The target is acetolactate synthase from Alphaproteobacteria, possibly a single domain of it.

Target sequence: MALPSGRLVTFHDSIRDDAGETLRFRFLEPDLGMVVEFVPYASLEADMRFLCEIYALDRLDGAASTQIFISISDRPVEFGTQDPDAAQVFEAYRPEDGACIWEGF

Starting nanobody, numbered sequentially along the chain: EVQLVESGGGLVQAGGSLGLSCSASGLISVAPFSGWYRQAPGKQREFVARINRRGGTKYADTVKGRFTISRDNAKNTVYLQMNSLKPEDTAVYYCSSIYTADYDYWGQGTLVTVSS

The two are predicted to dock like this:
């Protein structure tokens, strides 16, 4: 998938928590470790907001979720595990009127 | 390693109040998102309340108006004030915190029993 910044990400997976309150959409960018050194955080946040709006909003599958997590990682990390070498950015959004409102981690 | 510890559970009569707290230990500071969940015997875990870094809150409909979530960032502690308790509020209460997209931290739980 092409981001507004011109960078490319691939979808990894989606995770719904067991209480149904949160949906996570996890993306991959192998070069993320270098990207975070040169790209302002505001640009990274804008790219994650774009992924929320164009990818995640259409995939709520009728769930009444009020919280969407978007993450970009340089490698696939199994959910429920920790990888201290993985580079990651992530943000939380609330769906509202066809947009993703930034909740500010 | 982050560790979450709940406290404040116990036995209380219907109509009473009880305050729970959840303290985070280890080298990590303020959790961006924290929440309370509960599980009654033989039932699935259900959402109770959550609070984000900016103090925005959300509640399950079954507790709205009776329960209040809050936090003290200086103490790295999240609270759940439970008022007007009912027997159906009887459950093990768990706190949860989210620091990364890959892993949820959970406490071991504290039992709340509401007698009629």
């Amino acid at each position: 998938m092409a981001l507004p910044s011109g960078r490319l990400v691939t979808f990894h997976d989606s995770i719904r928590d067991d209480a149904g309150e949160t949906l996570r959409f996890r993306f991959l960018e192998p070069d993320l470790g270098m990207v975070v050194e040169f790209v302002p955080y505001a640009s990274l946040e804008a790219d994650m907001r774009f992924l929320c709006e164009i990818y995640a909003l259409d995939r709520l599958d009728g769930a009444a979720s009020t919280q969407i997590f978007i993450s970009i990682s340089d490698r696939p990390v199994e959910f429920g595990t920790q990888d201290p070498d993985a580079a990651q950015v992530f943000e939380a959004y609330r769906p509202e009127d066809g947009a993703c409102i930034w909740e500010g981690f | 390693e982050v560790q979450l510890v709940e406290s404040g559970g116990g036995l209380v009569q219907a109509g009473g109040s009880l305050g729970l707290s959840c303290s985070a230990s280890g080298l990590i500071s303020v959790a961006p998102f924290s929440g309370w969940y509960r599980q009654a015997p033989g039932k699935q875990r259900e959402f109770v309340a959550r609070i984000n870094r900016r103090g925005g809150t959300k509640y399950a409909d079954t507790v709205k108006g009776r329960f209040t979530i809050s936090r003290d960032n200086a103490k790295n502690t999240v609270y759940l004030q439970m008022n007007s308790l009912k027997p159906e509020d009887t459950a093990v209460y768990y706190c949860s915190s989210i620091y990364t997209a890959d892993y949820d931290y959970w406490g071991q739980g504290t039992l709340v029993t509401v007698s009629s």

All structures and effects described here are predictions from a structural model, plausible but untested by experiment.

The first mutant carries R50A, in CDR2 of the binder. Arg50 packs against the target's Glu21 and Gln67 and forms salt bridges with its Glu21 and Glu103. In a word, the predicted result is worse, and by a wide margin. The mutant has no reliable placement on the target, probably because a methyl group supplies neither the reach nor the polar tip of arginine. The starting design remains the incumbent, the best design so far.

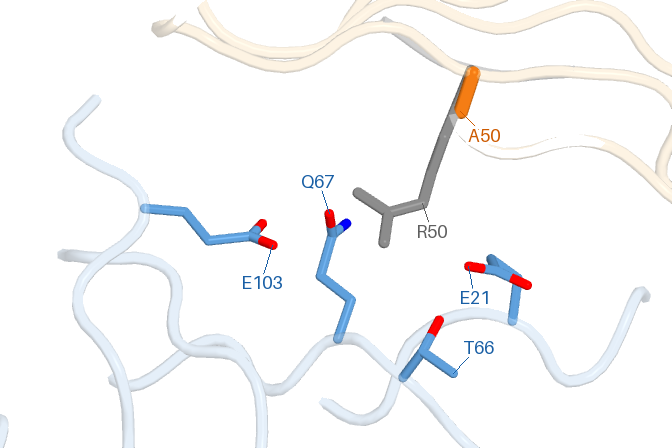
R50A laid onto the starting pose, with the old side chain in gray, the new one in orange and target Glu21, Thr66, Gln67 and Glu103 in blue. The close-ups each come from a single predicted structure, whose polar contacts are dashed; the text counts only contacts that most of the models share.

A101L alters CDR3, where Ala101 hydrogen-bonds through its backbone to the target's Arg24 and Gln88 and rests against its Phe90. Once this change is made, the binder is expected to grip the target far more tightly than the incumbent does. Leucine keeps the backbone bonds and packs against target Phe69, Ile70, Ser71, Phe90 and Phe105. It appears to fill a largely nonpolar hollow that alanine leaves vacant, and burying such surface is generally favorable. Binder Pro32 loses contact with target Phe105, and binder Phe33 with target Gln67 and Ala92, but the trade seems worthwhile. This mutant becomes the incumbent, and Leu101 is carried forward.

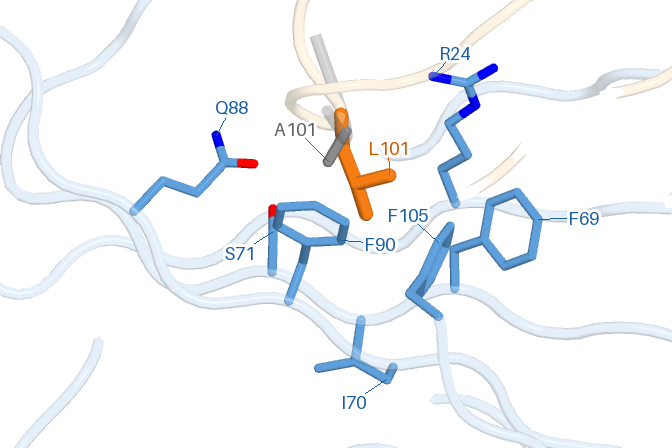
A101L among target Arg24, Phe69, Ile70, Ser71, Gln88, Phe90 and Phe105.

K58Y replaces a CDR2 lysine that lies against the target's Thr66. Compared with the incumbent, it produces much looser predicted binding. The tyrosine finds no lasting partner, and although binder Pro32 regains target Phe105, the backbone of binder Leu101 loses its hydrogen bond to target Gln88. A rigid ring in place of a flexible chain may shift the way the whole binder sits. Lys58 stays.

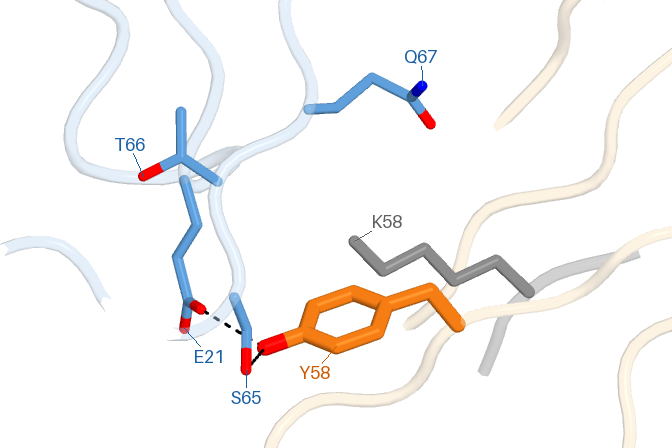
K58Y near target Glu21, Ser65, Thr66 and Gln67.

In CDR3, Y103R exchanges a tyrosine that packs along the target loop of Gly80, Thr81 and Gln82. As a result of this change, a great deal of predicted affinity is lost. The model cannot settle on a bound arrangement. A flat ring is well suited to lying against a loop's backbone, and a flexible, charged side chain is probably a poor substitute. The incumbent keeps Tyr103.

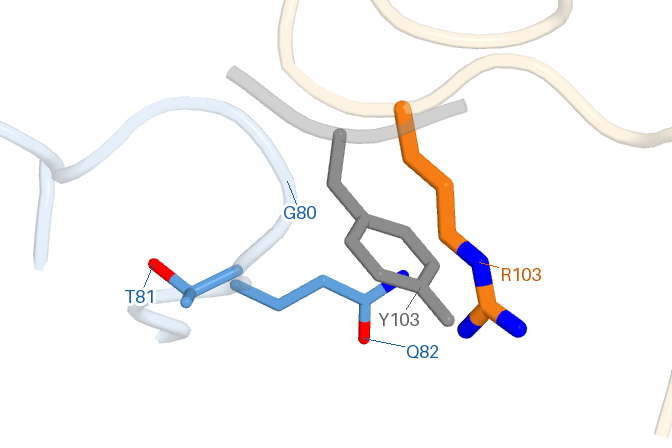
Y103R beside target Gly80, Thr81 and Gln82.

R53Q concerns a CDR2 arginine that only grazes the target's Phe105. Summed up in a word, the prediction is worse. Glutamine makes no persistent contact, and nearby binder Arg50 loses both its packing and its hydrogen bond to target Gln67. Arg53 may therefore act indirectly, by supporting the shape of CDR2 or by contributing positive charge toward an acidic target. It is retained.

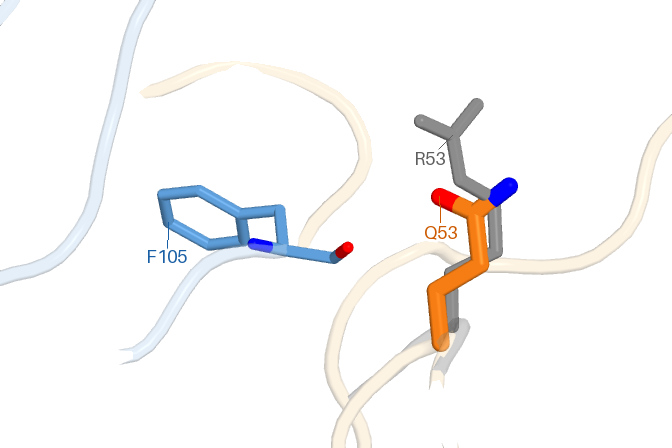
R53Q next to target Phe105.

R54Y changes the adjacent arginine, which brushes the target's Trp102, Glu103 and Gly104. With it in place, the binder should, by the model's estimate, hold the target about as tightly as the incumbent does. Tyrosine packs against target Trp102 and Gly104, yet the closer contact brings no net benefit. The new packing may simply offset what is given up with the arginine. The incumbent is unchanged.

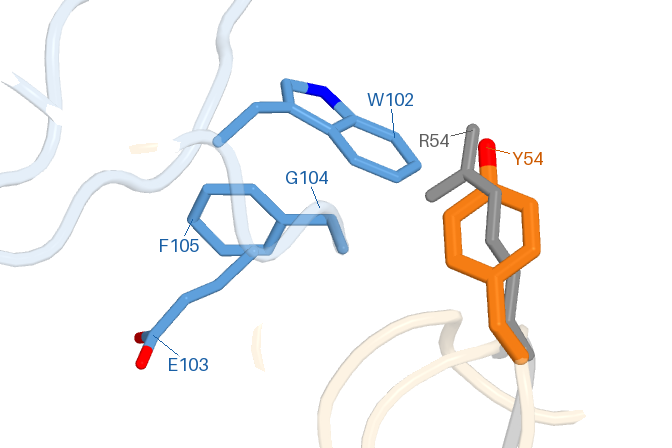
R54Y with target Trp102, Glu103, Gly104 and Phe105.

F33E puts an acid in CDR1, replacing a phenylalanine that packs against the target's Phe69 and Phe105. Set against the incumbent, this change yields tighter binding in the model. Glu33 keeps the contact with target Phe105 but leaves Phe69, and its neighbors rearrange. Binder Pro32 now packs against target Phe90 and Phe105, and binder Arg54 against Phe105. Meanwhile binder Asn52 gives up a hydrogen bond to the backbone of target Glu103, and binder Leu101 no longer touches target Ile70.

The glutamate forms no salt bridge with the target, so the gain is hard to credit to its charge. More plausibly, removing a bulky ring lets the surrounding residues settle around the target's aromatic side chains. The mutant, carrying Glu33 and Leu101, is the new incumbent.

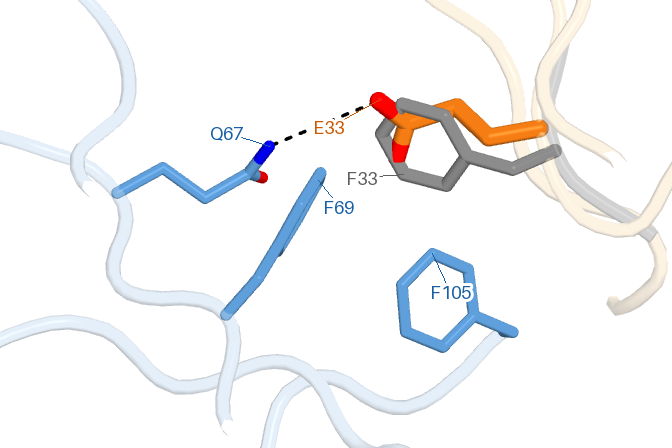
F33E near target Gln67, Phe69 and Phe105.

R54F is made in this new setting, where binder Arg54 packs against the target's Trp102 and Phe105. The change costs a large share of the computed affinity. Phenylalanine keeps those contacts and adds target Gly104, while binder Arg53 comes to rest on target Phe105, so the contacts do not explain the loss. The position may need a polar tip, which arginine and tyrosine both have. Tyrosine was tested alongside Phe33, however, and the difference could also lie in the surroundings. Arg54 remains.

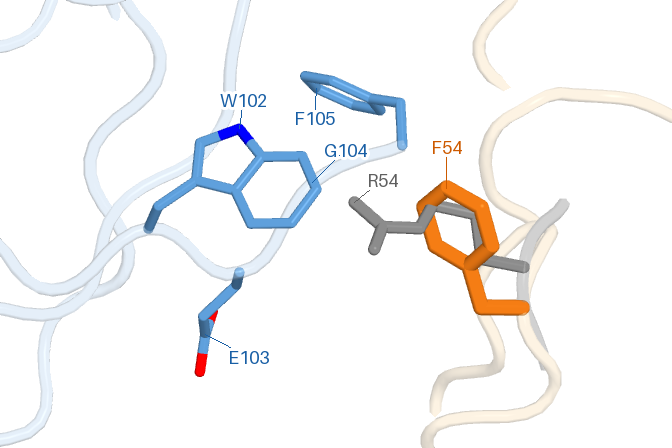
R54F with target Trp102, Glu103, Gly104 and Phe105.

R53F brings an aromatic ring to binder position 53, where arginine still only skims the target's Phe105. The short verdict from the model is much worse. Pairing one ring with another might seem attractive, but no dependable complex emerges. As with glutamine, the positive charge is gone, and the result again suggests a role for Arg53 beyond direct contact. The incumbent stands.

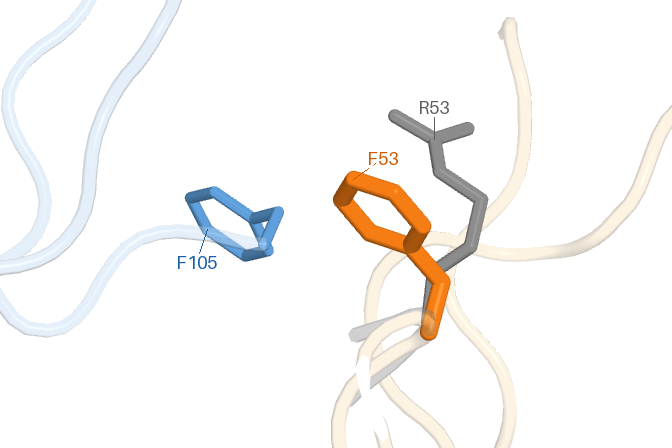
R53F laid onto the incumbent's pose, beside target Phe105.

I98L swaps isomers in CDR3, at a residue in faint contact with the target's Arg24 and Phe69. Once the swap is made, the binder is predicted to grip far more loosely than the incumbent. Its position on the target becomes uncertain, which is more than such light contacts can account for. Isoleucine branches at the β-carbon and favors an extended backbone, so it may help to set the course of CDR3. Ile98 is kept.

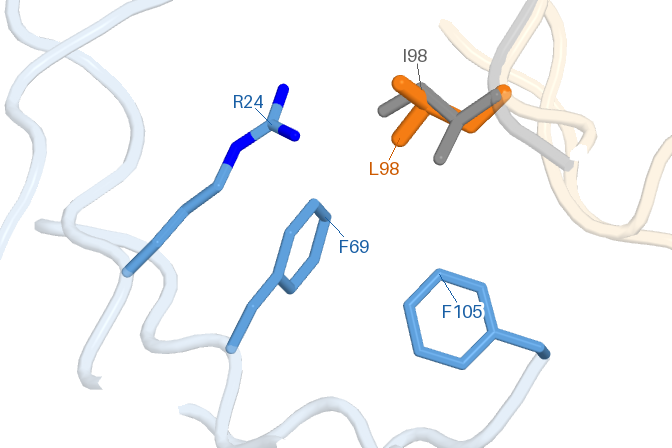
I98L laid onto the incumbent's pose, near target Arg24, Phe69 and Phe105.

Y103L offers leucine in place of the binder tyrosine that lies along the target's Gly80, Thr81 and Gln82. Relative to the incumbent, it gives far weaker modelled binding. No well-defined complex is found. Since neither a charged nor an aliphatic side chain serves here, the target loop probably needs the broad face of the ring, and perhaps its hydroxyl as well. The change is discarded.

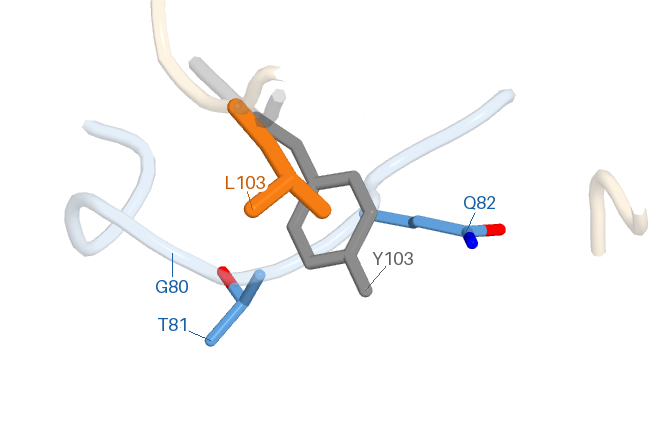
Y103L beside target Gly80, Thr81 and Gln82.

R50N shortens binder Arg50, which in the incumbent packs against the target's Gln67 and hydrogen-bonds to it. Predicted affinity falls steeply as a result. The model gives no trustworthy binding geometry. Asparagine can donate hydrogen bonds, but it is uncharged and probably too short to reach the same partner. Arg50 stays in the incumbent.

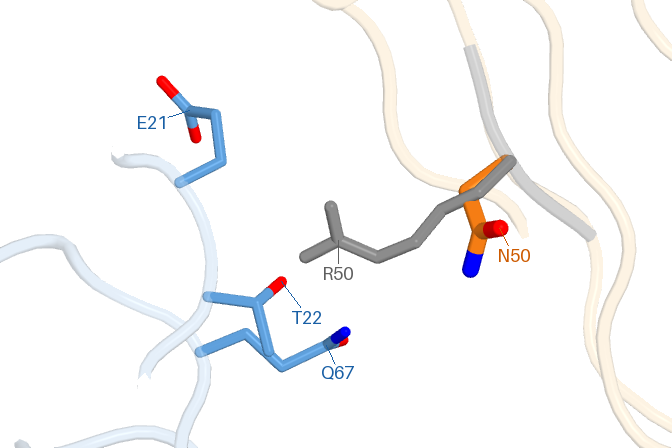
R50N laid onto the incumbent's pose, near target Glu21, Thr22 and Gln67.

R53I places a branched, nonpolar residue where binder Arg53 makes its glancing contact with the target's Phe105. Put briefly, the computed outcome is far worse. Isoleucine does pack against Phe105, so the loss cannot be read from the contacts. An amide, an aromatic ring and an aliphatic chain have now all fallen short of arginine, which points to its charge or its influence on the loop. Arg53 is again retained.

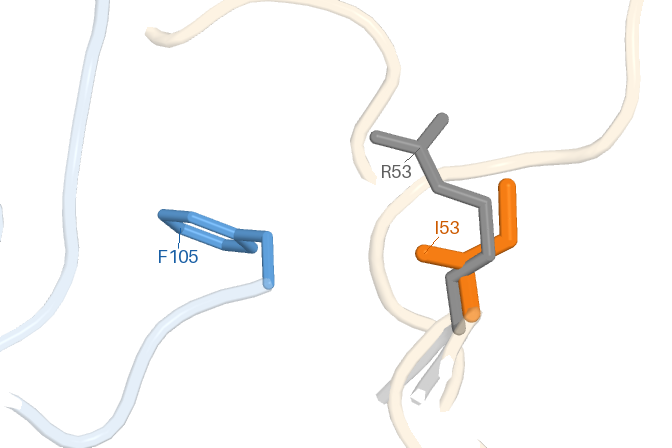
R53I next to target Phe105.

L101W enlarges the binder leucine that packs against the target's Phe69, Ser71 and Phe90 and bonds through its backbone to target Arg24 and Gln88. After this change, the expected grip is much looser than the incumbent's. The mutant cannot be placed with any assurance. The hollow seems to have a size limit: alanine underfills it, leucine fits, and the rigid indole is probably too large to enter without displacing the backbone. Leu101 is preserved.

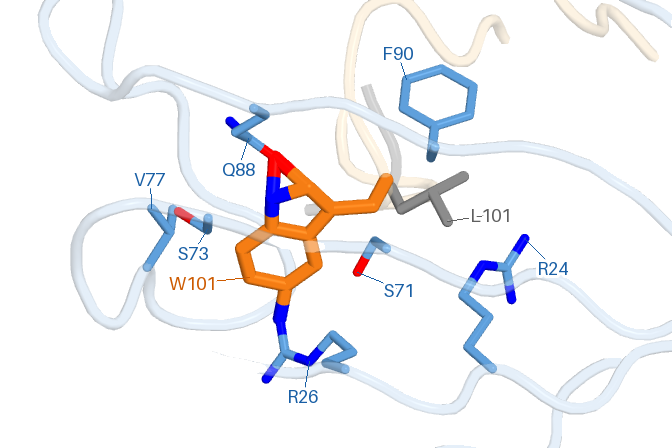
L101W among target Arg24, Arg26, Ser71, Ser73, Val77, Gln88 and Phe90.

D102V alters the next residue of CDR3. Binder Asp102 forms a salt bridge with the target's Arg26, hydrogen-bonds to its Gln88, packs against its Val77 and makes a backbone-to-backbone hydrogen bond with its Gly80. In comparison with the incumbent, the change produces far looser predicted binding. No convincing docked structure results. Valine is similar in size but cannot replace a carboxylate, and it likely leaves Arg26 and Gln88 without their polar partner. The incumbent keeps Asp102.

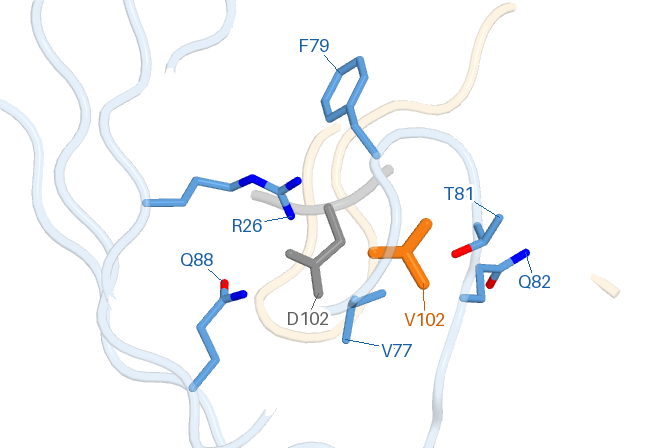
D102V laid onto the incumbent's pose, with target Arg26, Val77, Phe79, Thr81, Gln82 and Gln88.

R50Y substitutes a large side chain with a hydroxyl for the binder arginine that bonds to and packs against the target's Gln67. Through this change, much of the modelled affinity is lost. The binding mode is left unresolved. Tyrosine has considerable length and can donate a hydrogen bond, but it is stiff and neutral, so reach alone appears insufficient. The mutant is set aside.

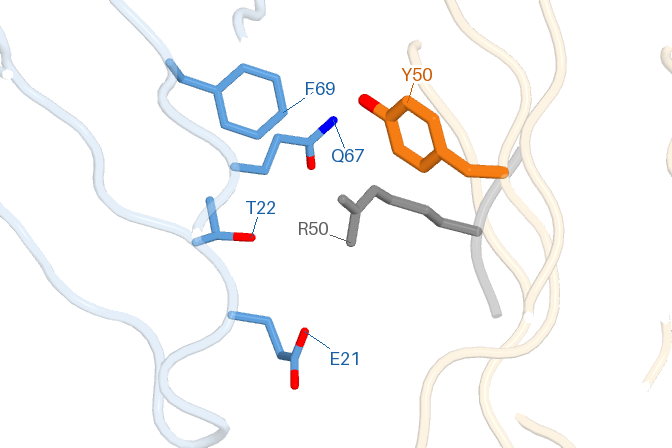
R50Y near target Glu21, Thr22, Gln67 and Phe69.

R50V tests a compact, nonpolar residue in place of the same binder arginine and its contact with target Gln67. The prediction, in brief, is much worse. Once more the binder finds no clear seat on the target. The shared failure of alanine, asparagine, tyrosine and valine suggests that this site needs length, flexibility and positive charge together. The incumbent is unaltered.

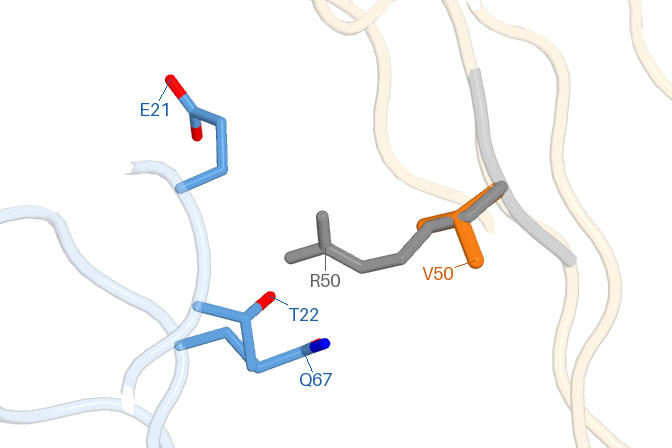
R50V laid onto the incumbent's pose, near target Glu21, Thr22 and Gln67.

N52D turns an amide into an acid in CDR2. Binder Asn52 hydrogen-bonds to the backbone of the target's Gly104 and packs against its Phe105. With this change made, the binder is predicted to hold the target far more loosely than the incumbent does. Aspartate still touches Phe105, but the hydrogen bond disappears, as does the packing of binder Arg54 against Phe105. The likely reason is that a carboxylate cannot donate a hydrogen bond to a backbone carbonyl, and its charge may also be unwelcome near target Glu103. Asn52 stays.

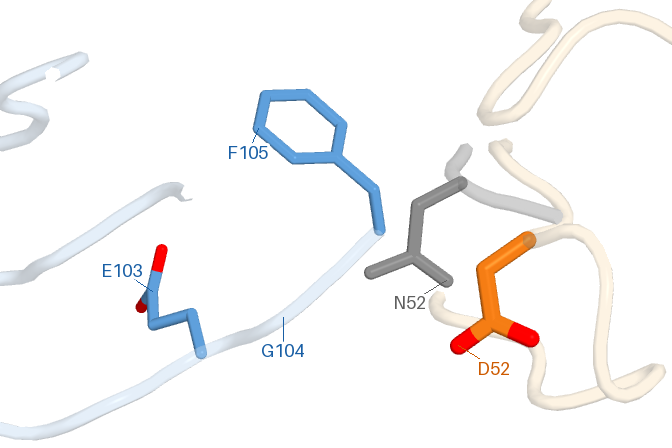
N52D beside target Glu103, Gly104 and Phe105.

The best design overall carries A101L and F33E. It is predicted to bind far better than the starting nanobody, and the model places it on the target with confidence.

Final sequence: EVQLVESGGGLVQAGGSLGLSCSASGLISVAPESGWYRQAPGKQREFVARINRRGGTKYADTVKGRFTISRDNAKNTVYLQMNSLKPEDTAVYYCSSIYTLDYDYWGQGTLVTVSS

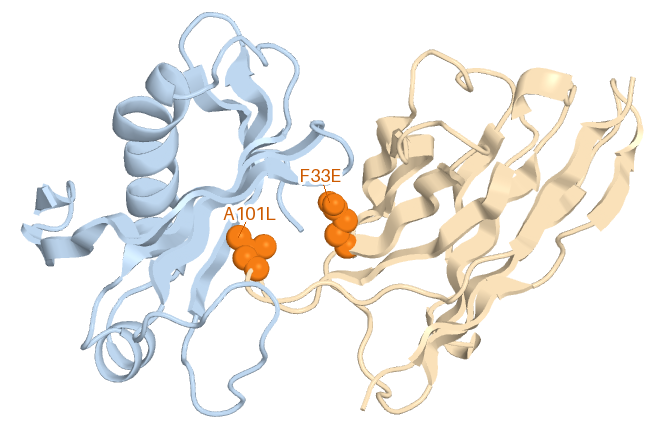
The final complex, with the target in pale blue, the binder in pale orange and the changed side chains, Glu33 and Leu101, as orange spheres.

The predictions favor a binder anchored by CDR3. Position 101 is best filled by a medium-sized nonpolar residue such as leucine, packed against the target's Phe69, Ser71 and Phe90, with its backbone bonded to target Arg24 and Gln88. Position 102 calls for aspartate facing target Arg26, and position 103 for tyrosine along the target loop from Gly80 to Gln82. Binder Asp104 pairs with target Arg24, despite lying near the like-charged Asp17, and binder Tyr105 hydrogen-bonds to target Gln82, although neither binder residue was varied.

In CDR2, the model prefers Arg50 reaching to target Gln67, Asn52 bonded to the backbone of target Gly104, and Arg54 against target Trp102 and Phe105. In CDR1 it prefers glutamate to phenylalanine at position 33, with binder Pro32 resting on target Phe90 and Phe105. Binder Arg53, Lys58 and Ile98 are best left as they are, however slight their contacts. The predictions argue against overfilling the hollow at position 101, removing the carboxylate at 102 or the ring at 103, placing an acid at 52, and trading the positive charges of CDR2 for nonpolar packing.